# A nanobody against archaeal ribonuclease P protein component 1

The surface our nanobody covered had a strand with exposed backbone and alternating basic and hydrophobic side chains, a neighbouring loop near the N-terminus, and some helical residues toward the C-terminus. It belonged to archaeal ribonuclease P protein component 1, a subunit of the enzyme that trims precursor tRNA. Every structure here came from a model, and every binding effect was predicted from those structures rather than measured.

The target: MKINPQNILQHELIGLRTEVEDSTNKEVEGLFGTVVDETRNMLVIKNTSGKDKKIPKAGTTFVFELPEVKVRLRGDMLVSRPEDRIKK

The starting nanobody: QWQLVESGGGLVQAGGSLRLSCTASGFAISDHGNGWYRQTAGNEREWVASIDDGGNTNYADSVKGRFTISRDNAKNTVYLQMNSLKPEDTAVYYCAAFDLRNKVLDIYWGQGTPVTVSS

Modelled complex:
């Protein structure tokens, strides 16, 4: 199924470009890259230098690039194991 | 300021019907996409139905044929007609509006209206 704003909460996030727009950890604000892994509490984002950064979902606002639109999501809405969140 | 207020939730027997309402203030719902989501305790918020700014509707497979989303622009209100309700439809139902004014889409949420379907 094509990812869209309606289904993003239940869609695979690996492969999406994303930016950390706001975070309780100010050191990671502005981090931009591609999601390469996901756990219950974390997204792993490969930045433009090729380094993997583990970013907590909770307390973080992400902007995801979808095919036709960018979507801002609070990472708190994404906290669950990917196998439980992603609808097959 | 944008606000969404849901109403119409309650207790209903399996097989019954409910109509949920979501009234917007501060903006015209016809200018945006709207949706209904639902959430059970300890779980993520699940998409149920959406209606885009052109009036095109879409439904989750679990509710297709049983639920109907509609919009009354004169009342600035989005509805979810829920028929043939099942116990697994028990959840808090949230109205959403997709703010299309910016390059980056924001999602605005109502406070939720609880629905309980008893067997």
């Amino acid at each position: 199924m094509k990812i869209n704003p309606q289904n993003i909460l239940q869609h695979e996030l690996i492969g999406l470009r994303t930016e950390v727009e706001d975070s309780t950890n100010k050191e990671v604000e502005g981090l931009f890259g591609t999601v390469v892994d996901e756990t219950r509490n974390m997204l792993v984002i490969k930045n433009t230098s090729g380094k993997d950064k583990k970013i907590p979902k909770a307390g973080t606002t992400f902007v995801f690039e979808l095919p036709e639109v960018k979507v801002r999501l609070r990472g708190d809405m994404l906290v669950s194991r990917p196998e439980d969140r992603i609808k097959k | 300021q944008w606000q969404l207020v849901e109403s119409g939730g309650g207790l209903v027997q399996a097989g019954g019907s409910l109509r949920l309402s979501c009234t917007a203030s501060g903006f015209a719902i016809s200018d945006h996409g709207n949706g209904w989501y639902r959430q059970t305790a300890g779980n993520e918020r699940e998409w149920v139905a959406s209606i885009d700014d052109g009036g095109n509707t879409n439904y989750a497979d679990s509710v297709k044929g049983r639920f109907t989303i509609s919009r009354d622009n004169a009342k600035n209100t989005v509805y979810l007609q829920m028929n043939s309700l099942k116990p697994e439809d028990t959840a808090v139902y949230y109205c959403a509006a997709f703010d299309l004014r910016n390059k980056v889409l924001d999602i605005y949420w109502g406070q939720g209206t609880p629905v309980t379907v008893s067997s």

Numbering ran sequentially along each chain, without an antibody scheme. At the start, the binder's third recognition loop, CDR3, lay along the target strand from Lys70 to Arg72, while its framework reached the target's Gln6, Leu9, Gln10, Met77, Arg85 and Lys87. Each candidate was built on the current lead and compared with it.

## Valine 104 to aspartate

Changing valine 104 to aspartate in CDR3 made the binder inferior to the starting design in predicted binding. Valine had rested against the target's Val63, Lys70, Val71 and Arg72. The candidate could not be placed reliably, so we could only infer that this partly hydrophobic site disfavored a charge.

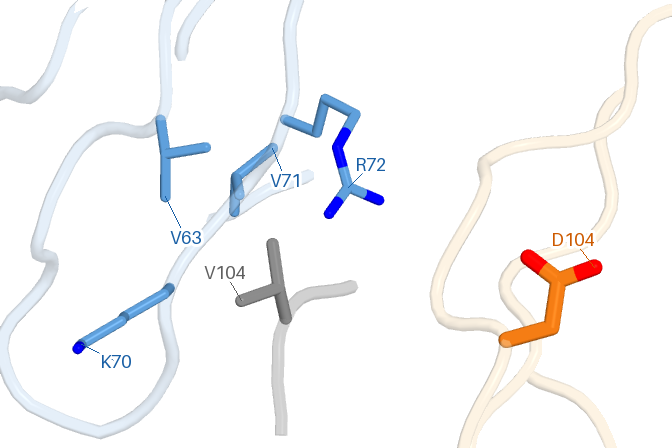
Valine 104 to aspartate, laid onto the earlier pose, with the old side chain gray, the new one orange, and target Val63, Lys70, Val71 and Arg72 blue. Throughout, dashed lines are the polar contacts of just the one model drawn; the text follows the consensus of the predictions, so the two can differ.

## Aspartate 106 to tryptophan

Aspartate 106 to tryptophan, also in CDR3, was evaluated for binding, and the prediction was unfavorable. Aspartate had formed a salt bridge with the target's Arg72, which a bulky, neutral ring could not replace. No trustworthy pose emerged to show what tryptophan did instead.

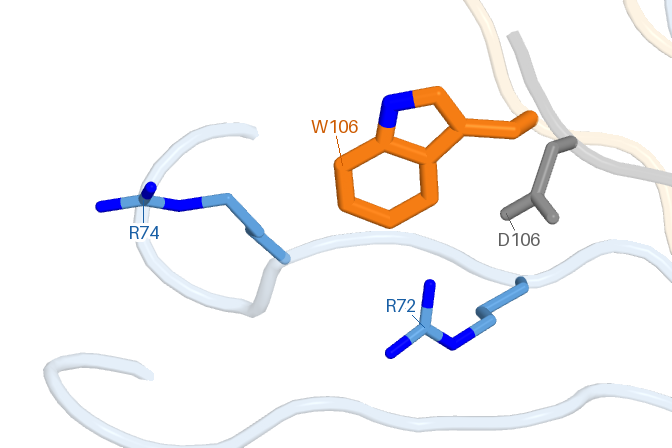
Aspartate 106 to tryptophan, with target Arg72 and Arg74.

## Leucine 105 to valine

Once leucine 105 to valine was introduced, the modelled interaction strengthened greatly, and this candidate became the current lead. This CDR3 residue kept its backbone hydrogen bonds with the target's Lys70 and Arg72, still touched Pro5 and Val71, and added Val69. The binder's Ile107 gained target Val71, although its Trp47 lost Gln6. Valine, shorter and well suited to strands, probably fitted more neatly beside the paired backbones.

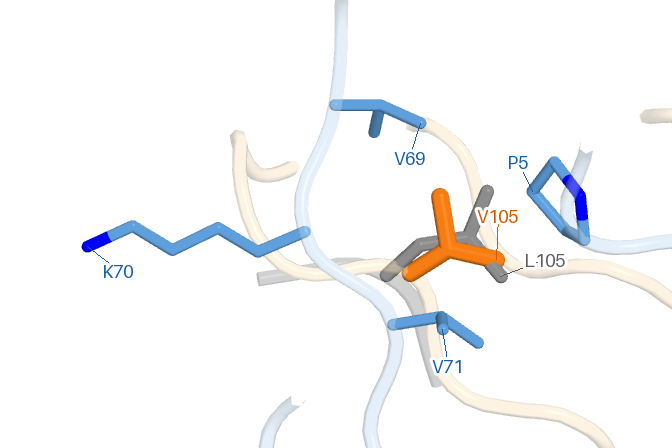
Leucine 105 to valine, with target Pro5, Val69, Lys70 and Val71.

## Isoleucine 107 to proline

Isoleucine 107 to proline was a predicted loss for binding. Isoleucine had leaned on the target's Val71, whereas proline only grazed Arg72. The binder's Val105 also lost Val71, and contacts shifted around target Gln6 and Gln10. Proline's rigid ring may have bent this stretch of CDR3.

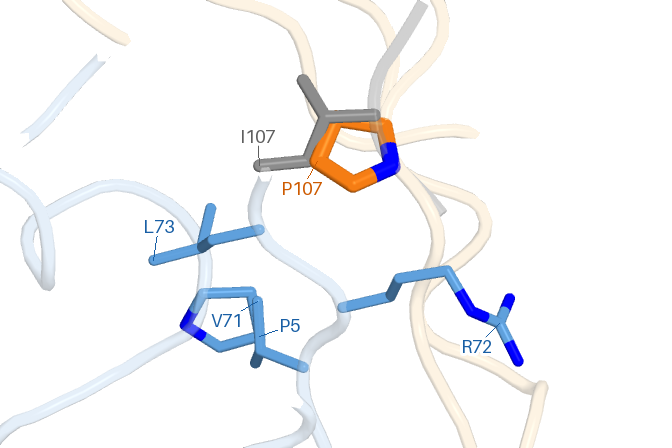
Isoleucine 107 to proline, with target Pro5, Val71, Arg72 and Leu73.

## Lysine 103 to glycine

In predicted binding, lysine 103 to glycine made the binder far superior to the current lead, and it was carried forward. Lysine and glycine alike hydrogen-bonded backbone to backbone with the target's Lys70, and the binder's Ile107 actually loosened from target Val71. The contacts thus did not explain the gain. Perhaps glycine let CDR3 turn with less strain.

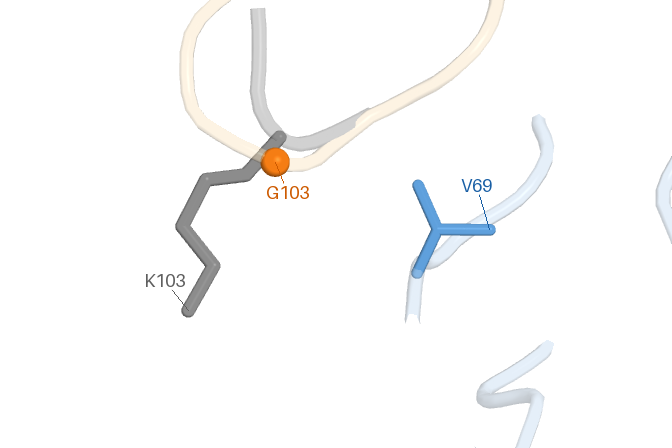
Lysine 103 to glycine, near target Val69.

## Aspartate 99 to threonine, valine 105 to isoleucine, isoleucine 107 to phenylalanine

Aspartate 99 to threonine, valine 105 to isoleucine and isoleucine 107 to phenylalanine were evaluated together in CDR3, and the computed verdict was strongly unfavorable. Position 99 had no stable contact before or after. Ile105 kept the backbone pairing but lost the target's Val71, Phe107 settled on target Leu73, and the binder's Phe98 left target Pro5. New polar contacts with the target's Gln10 and Arg74 evidently did not compensate. No single mutation could be blamed.

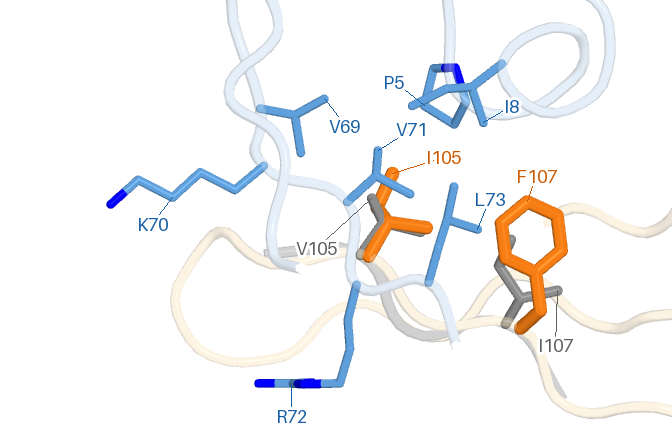
Valine 105 to isoleucine and isoleucine 107 to phenylalanine, with target Pro5, Ile8 and Val69 through Leu73.

## Phenylalanine 98 to valine, glycine 103 to leucine, aspartate 106 to arginine

Once phenylalanine 98 to valine, glycine 103 to leucine and aspartate 106 to arginine entered CDR3, the predicted interaction weakened sharply. Phe98 had covered the target's Pro5 and Gln6, Gly103 had bonded to its Lys70, and Asp106 had paired with its Arg72. Without a dependable pose, lost packing, loop strain and charge repulsion all remained possible causes.

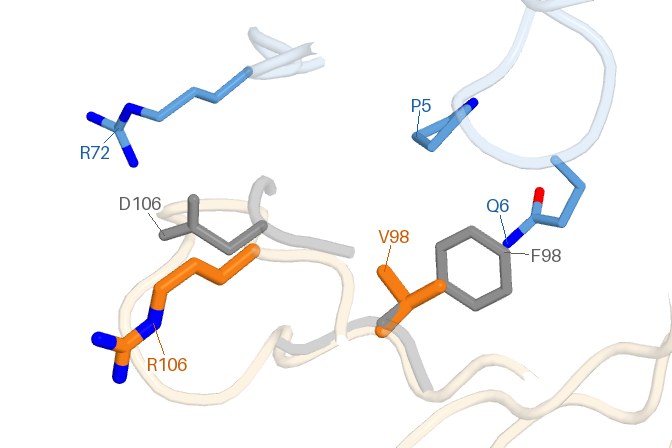
Phenylalanine 98 to valine and aspartate 106 to arginine, laid onto the earlier pose, with target Pro5, Gln6 and Arg72.

## Isoleucine 29 to valine

Isoleucine 29 to valine, in CDR1, was a computed loss for binding. Neither residue held steadily to the target, yet the binder's Tyr37, Glu44 and Gly103 lost contacts with target Leu9, Ser80 and Lys70, respectively. The effect was presumably indirect.

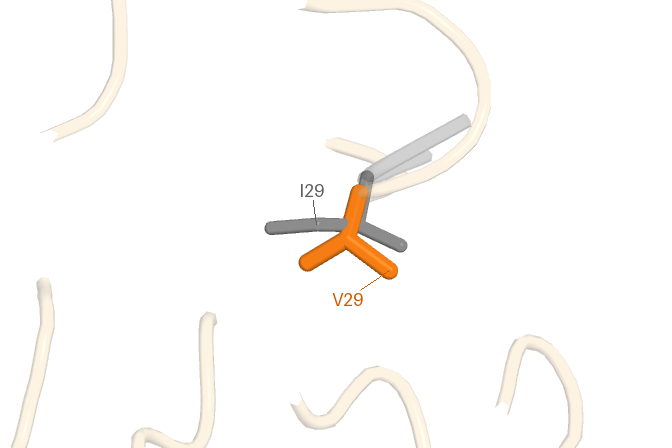
Isoleucine 29 to valine, with no target residue close enough to draw.

## Valine 104 to lysine

Valine 104 to lysine was predicted to leave the binder far inferior to the current lead. Here valine had lain against the target's Lys70 and Arg72, whereas lysine met Val63 instead, and framework contacts with target Leu9 and Ser80 disappeared. A positive charge probably sat poorly beside those basic neighbours.

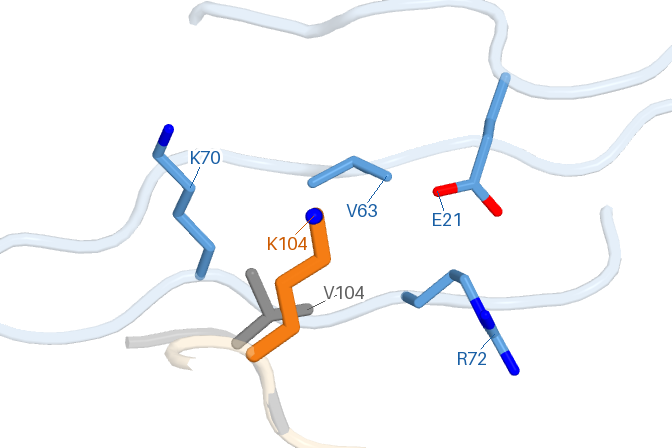
Valine 104 to lysine, with target Glu21, Val63, Lys70 and Arg72.

## Glycine 103 to asparagine

When glycine 103 to asparagine was evaluated, the binding prediction was strongly unfavorable. The backbone hydrogen bond to the target's Lys70 survived, so the contacts offered no explanation. The result fitted the idea that the loop benefited from glycine's conformational freedom.

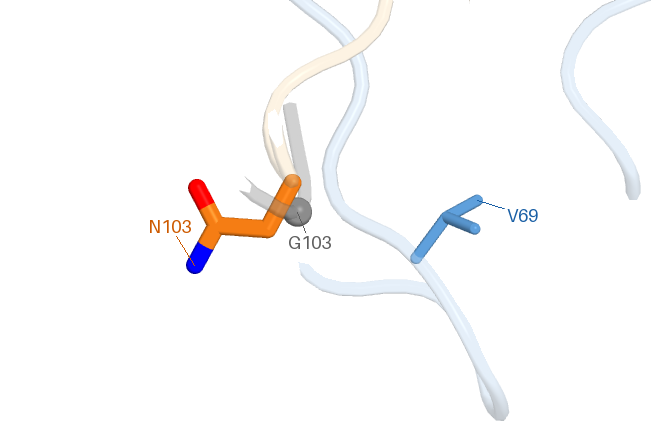
Glycine 103 to asparagine, near target Val69.

## Valine 104 to glutamate

With valine 104 changed to glutamate, the modelled interaction weakened greatly. Glutamate kept contact with the target's Lys70, lost Arg72, and brought its negative charge close to the target's Glu21. Repulsion there likely added to the cost of giving up a compact hydrophobic side chain.

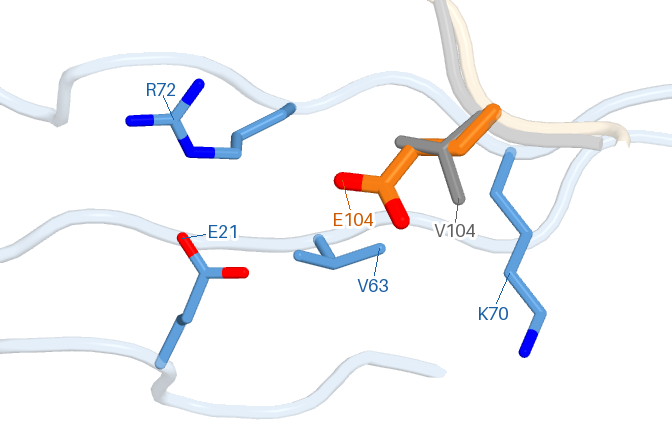
Valine 104 to glutamate, with target Glu21, Val63, Lys70 and Arg72.

## Glycine 103 to valine

Glycine 103 to valine was a large predicted loss for binding. The backbone hydrogen bond to the target's Lys70 gave way to a glancing contact, and the binder's Tyr37 left target Leu9, although its Val104 and Ile107 gained packing. Like lysine and asparagine, valine may have restricted a backbone shape that glycine adopted easily.

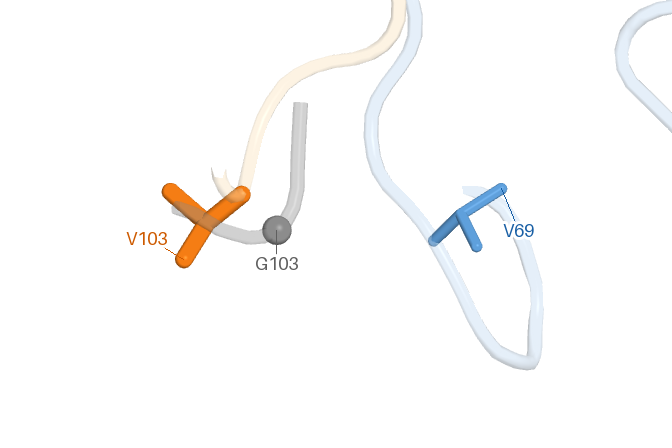
Glycine 103 to valine, near target Val69.

## Aspartate 106 to glutamine

In expected binding, aspartate 106 to glutamine put the candidate far below the current lead. The salt bridge and packing with the target's Arg72 dwindled to a faint touch, and the binder's Gly103 lost its bond to target Lys70. A neutral amide apparently could not stand in for the charge.

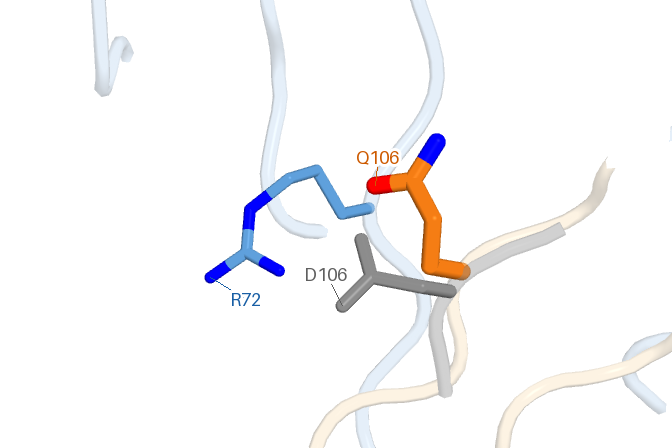
Aspartate 106 to glutamine, with target Arg72.

## Glycine 33 to threonine, aspartate 53 to proline, leucine 100 to tyrosine

Glycine 33 to threonine, aspartate 53 to proline and leucine 100 to tyrosine were evaluated together, and the prediction was favorable, making this the current lead. In CDR1, Thr33 reached the target's Gln6, where glycine had made no lasting contact. Position 53, in CDR2, stayed uninvolved. In CDR3, leucine had merely brushed target Val69, whereas Tyr100 pressed against Pro5 and Val69 and hydrogen-bonded to Gln6.

The binder's Val104 and Ile107 also regained target Val71, while hydrogen bonds from its Glu44 and Gly103 were lost. Fuller coverage of the target's N-terminal loop plausibly helped, but the credit belonged to the set.

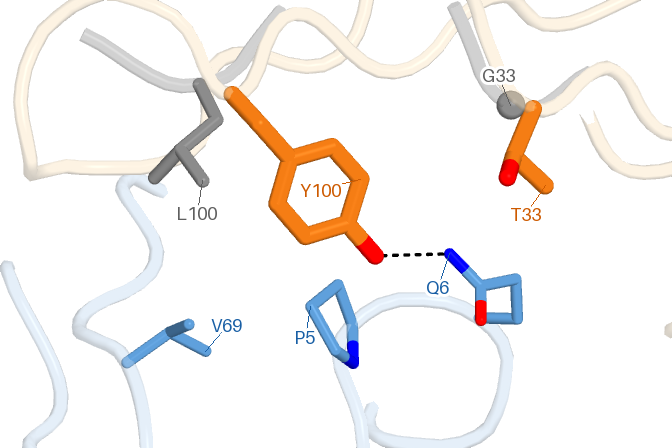
Leucine 100 to tyrosine and glycine 33 to threonine, with target Pro5, Gln6 and Val69.

## Valine 105 to isoleucine

Once valine 105 to isoleucine was introduced alone, the predicted interaction weakened. Backbone pairing held, but contact with the target's Val71 went. The binder's Thr33 lost target Gln6, and its Tyr100 lost Pro5 and Gln6, although its Trp47 and Ser50 picked up Gln6. Like leucine, isoleucine seemed too large for the site.

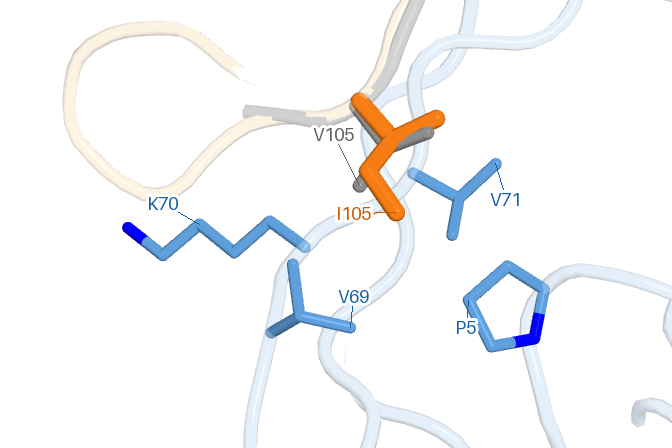
Valine 105 to isoleucine, with target Pro5, Val69, Lys70 and Val71.

## Aspartate 106 to threonine

Aspartate 106 to threonine was a loss for modelled binding. A hydrogen bond replaced the salt bridge to the target's Arg72, and the binder's Ile107 slipped off target Val71. Again, polarity without charge appeared insufficient.

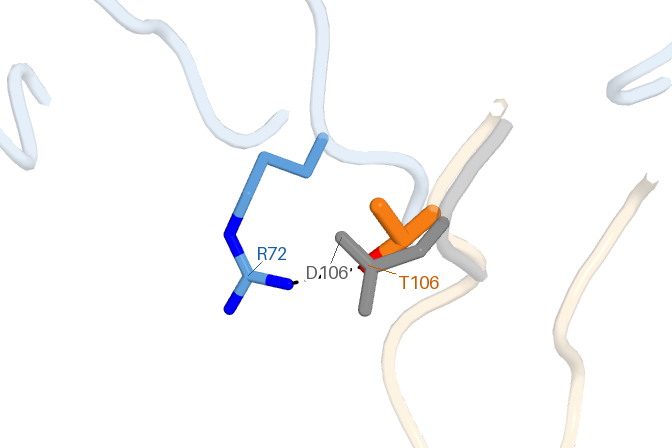
Aspartate 106 to threonine, with target Arg72.

## Aspartate 52 to tyrosine, valine 105 to isoleucine, isoleucine 107 to phenylalanine

Together, aspartate 52 to tyrosine, valine 105 to isoleucine and isoleucine 107 to phenylalanine made the binder far inferior to the current lead in predicted binding. Asp52, in CDR2, had lacked a stable contact, while Val105 and Ile107 had shared the target's Val71. Larger side chains may have crowded that strand, but the pose was too uncertain to tell, and the mutations' effects could not be separated.

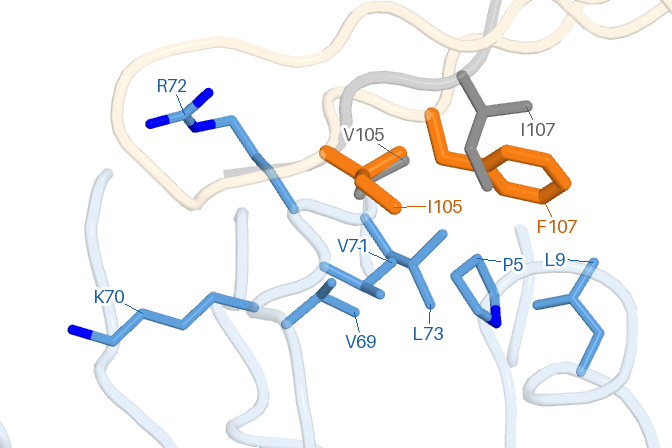
Valine 105 to isoleucine and isoleucine 107 to phenylalanine, with target Pro5, Leu9 and Val69 through Leu73.

## What this target wanted from a binder

The best design overall carried glycine 33 to threonine, aspartate 53 to proline, leucine 100 to tyrosine, lysine 103 to glycine and leucine 105 to valine. It was predicted to bind far better than the start, with a confidently modelled interface.

Its sequence: QWQLVESGGGLVQAGGSLRLSCTASGFAISDHTNGWYRQTAGNEREWVASIDPGGNTNYADSVKGRFTISRDNAKNTVYLQMNSLKPEDTAVYYCAAFDYRNGVVDIYWGQGTPVTVSS

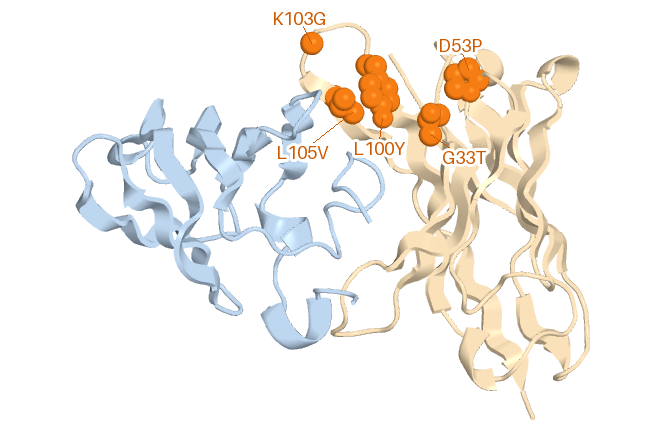
The whole final complex, with the target pale blue, the binder pale orange, and side chains that differ from the start as orange spheres.

So what did the predictions favor? Above all, they favored a CDR3 paired backbone to backbone with the target's Lys70 and Arg72. Along that loop they preferred glycine at 103, a compact hydrophobic valine at 104, valine at 105 against target Pro5, Val69 and Val71, negatively charged aspartate at 106 facing target Arg72, and isoleucine at 107.

Around this core, the binder's aromatic Phe98 and Tyr100 covered the target's N-terminal loop alongside Thr33, though none was tested alone. Framework residues Tyr37, Glu44 through Trp47, and Trp109 completed the interface and were never varied.

The predictions argued against a side chain at 103, either charge at 104, extra bulk at 105, loss of the negative charge at 106, and proline at 107. They also disfavored trimming Ile29, even though it had no steady contact with the target.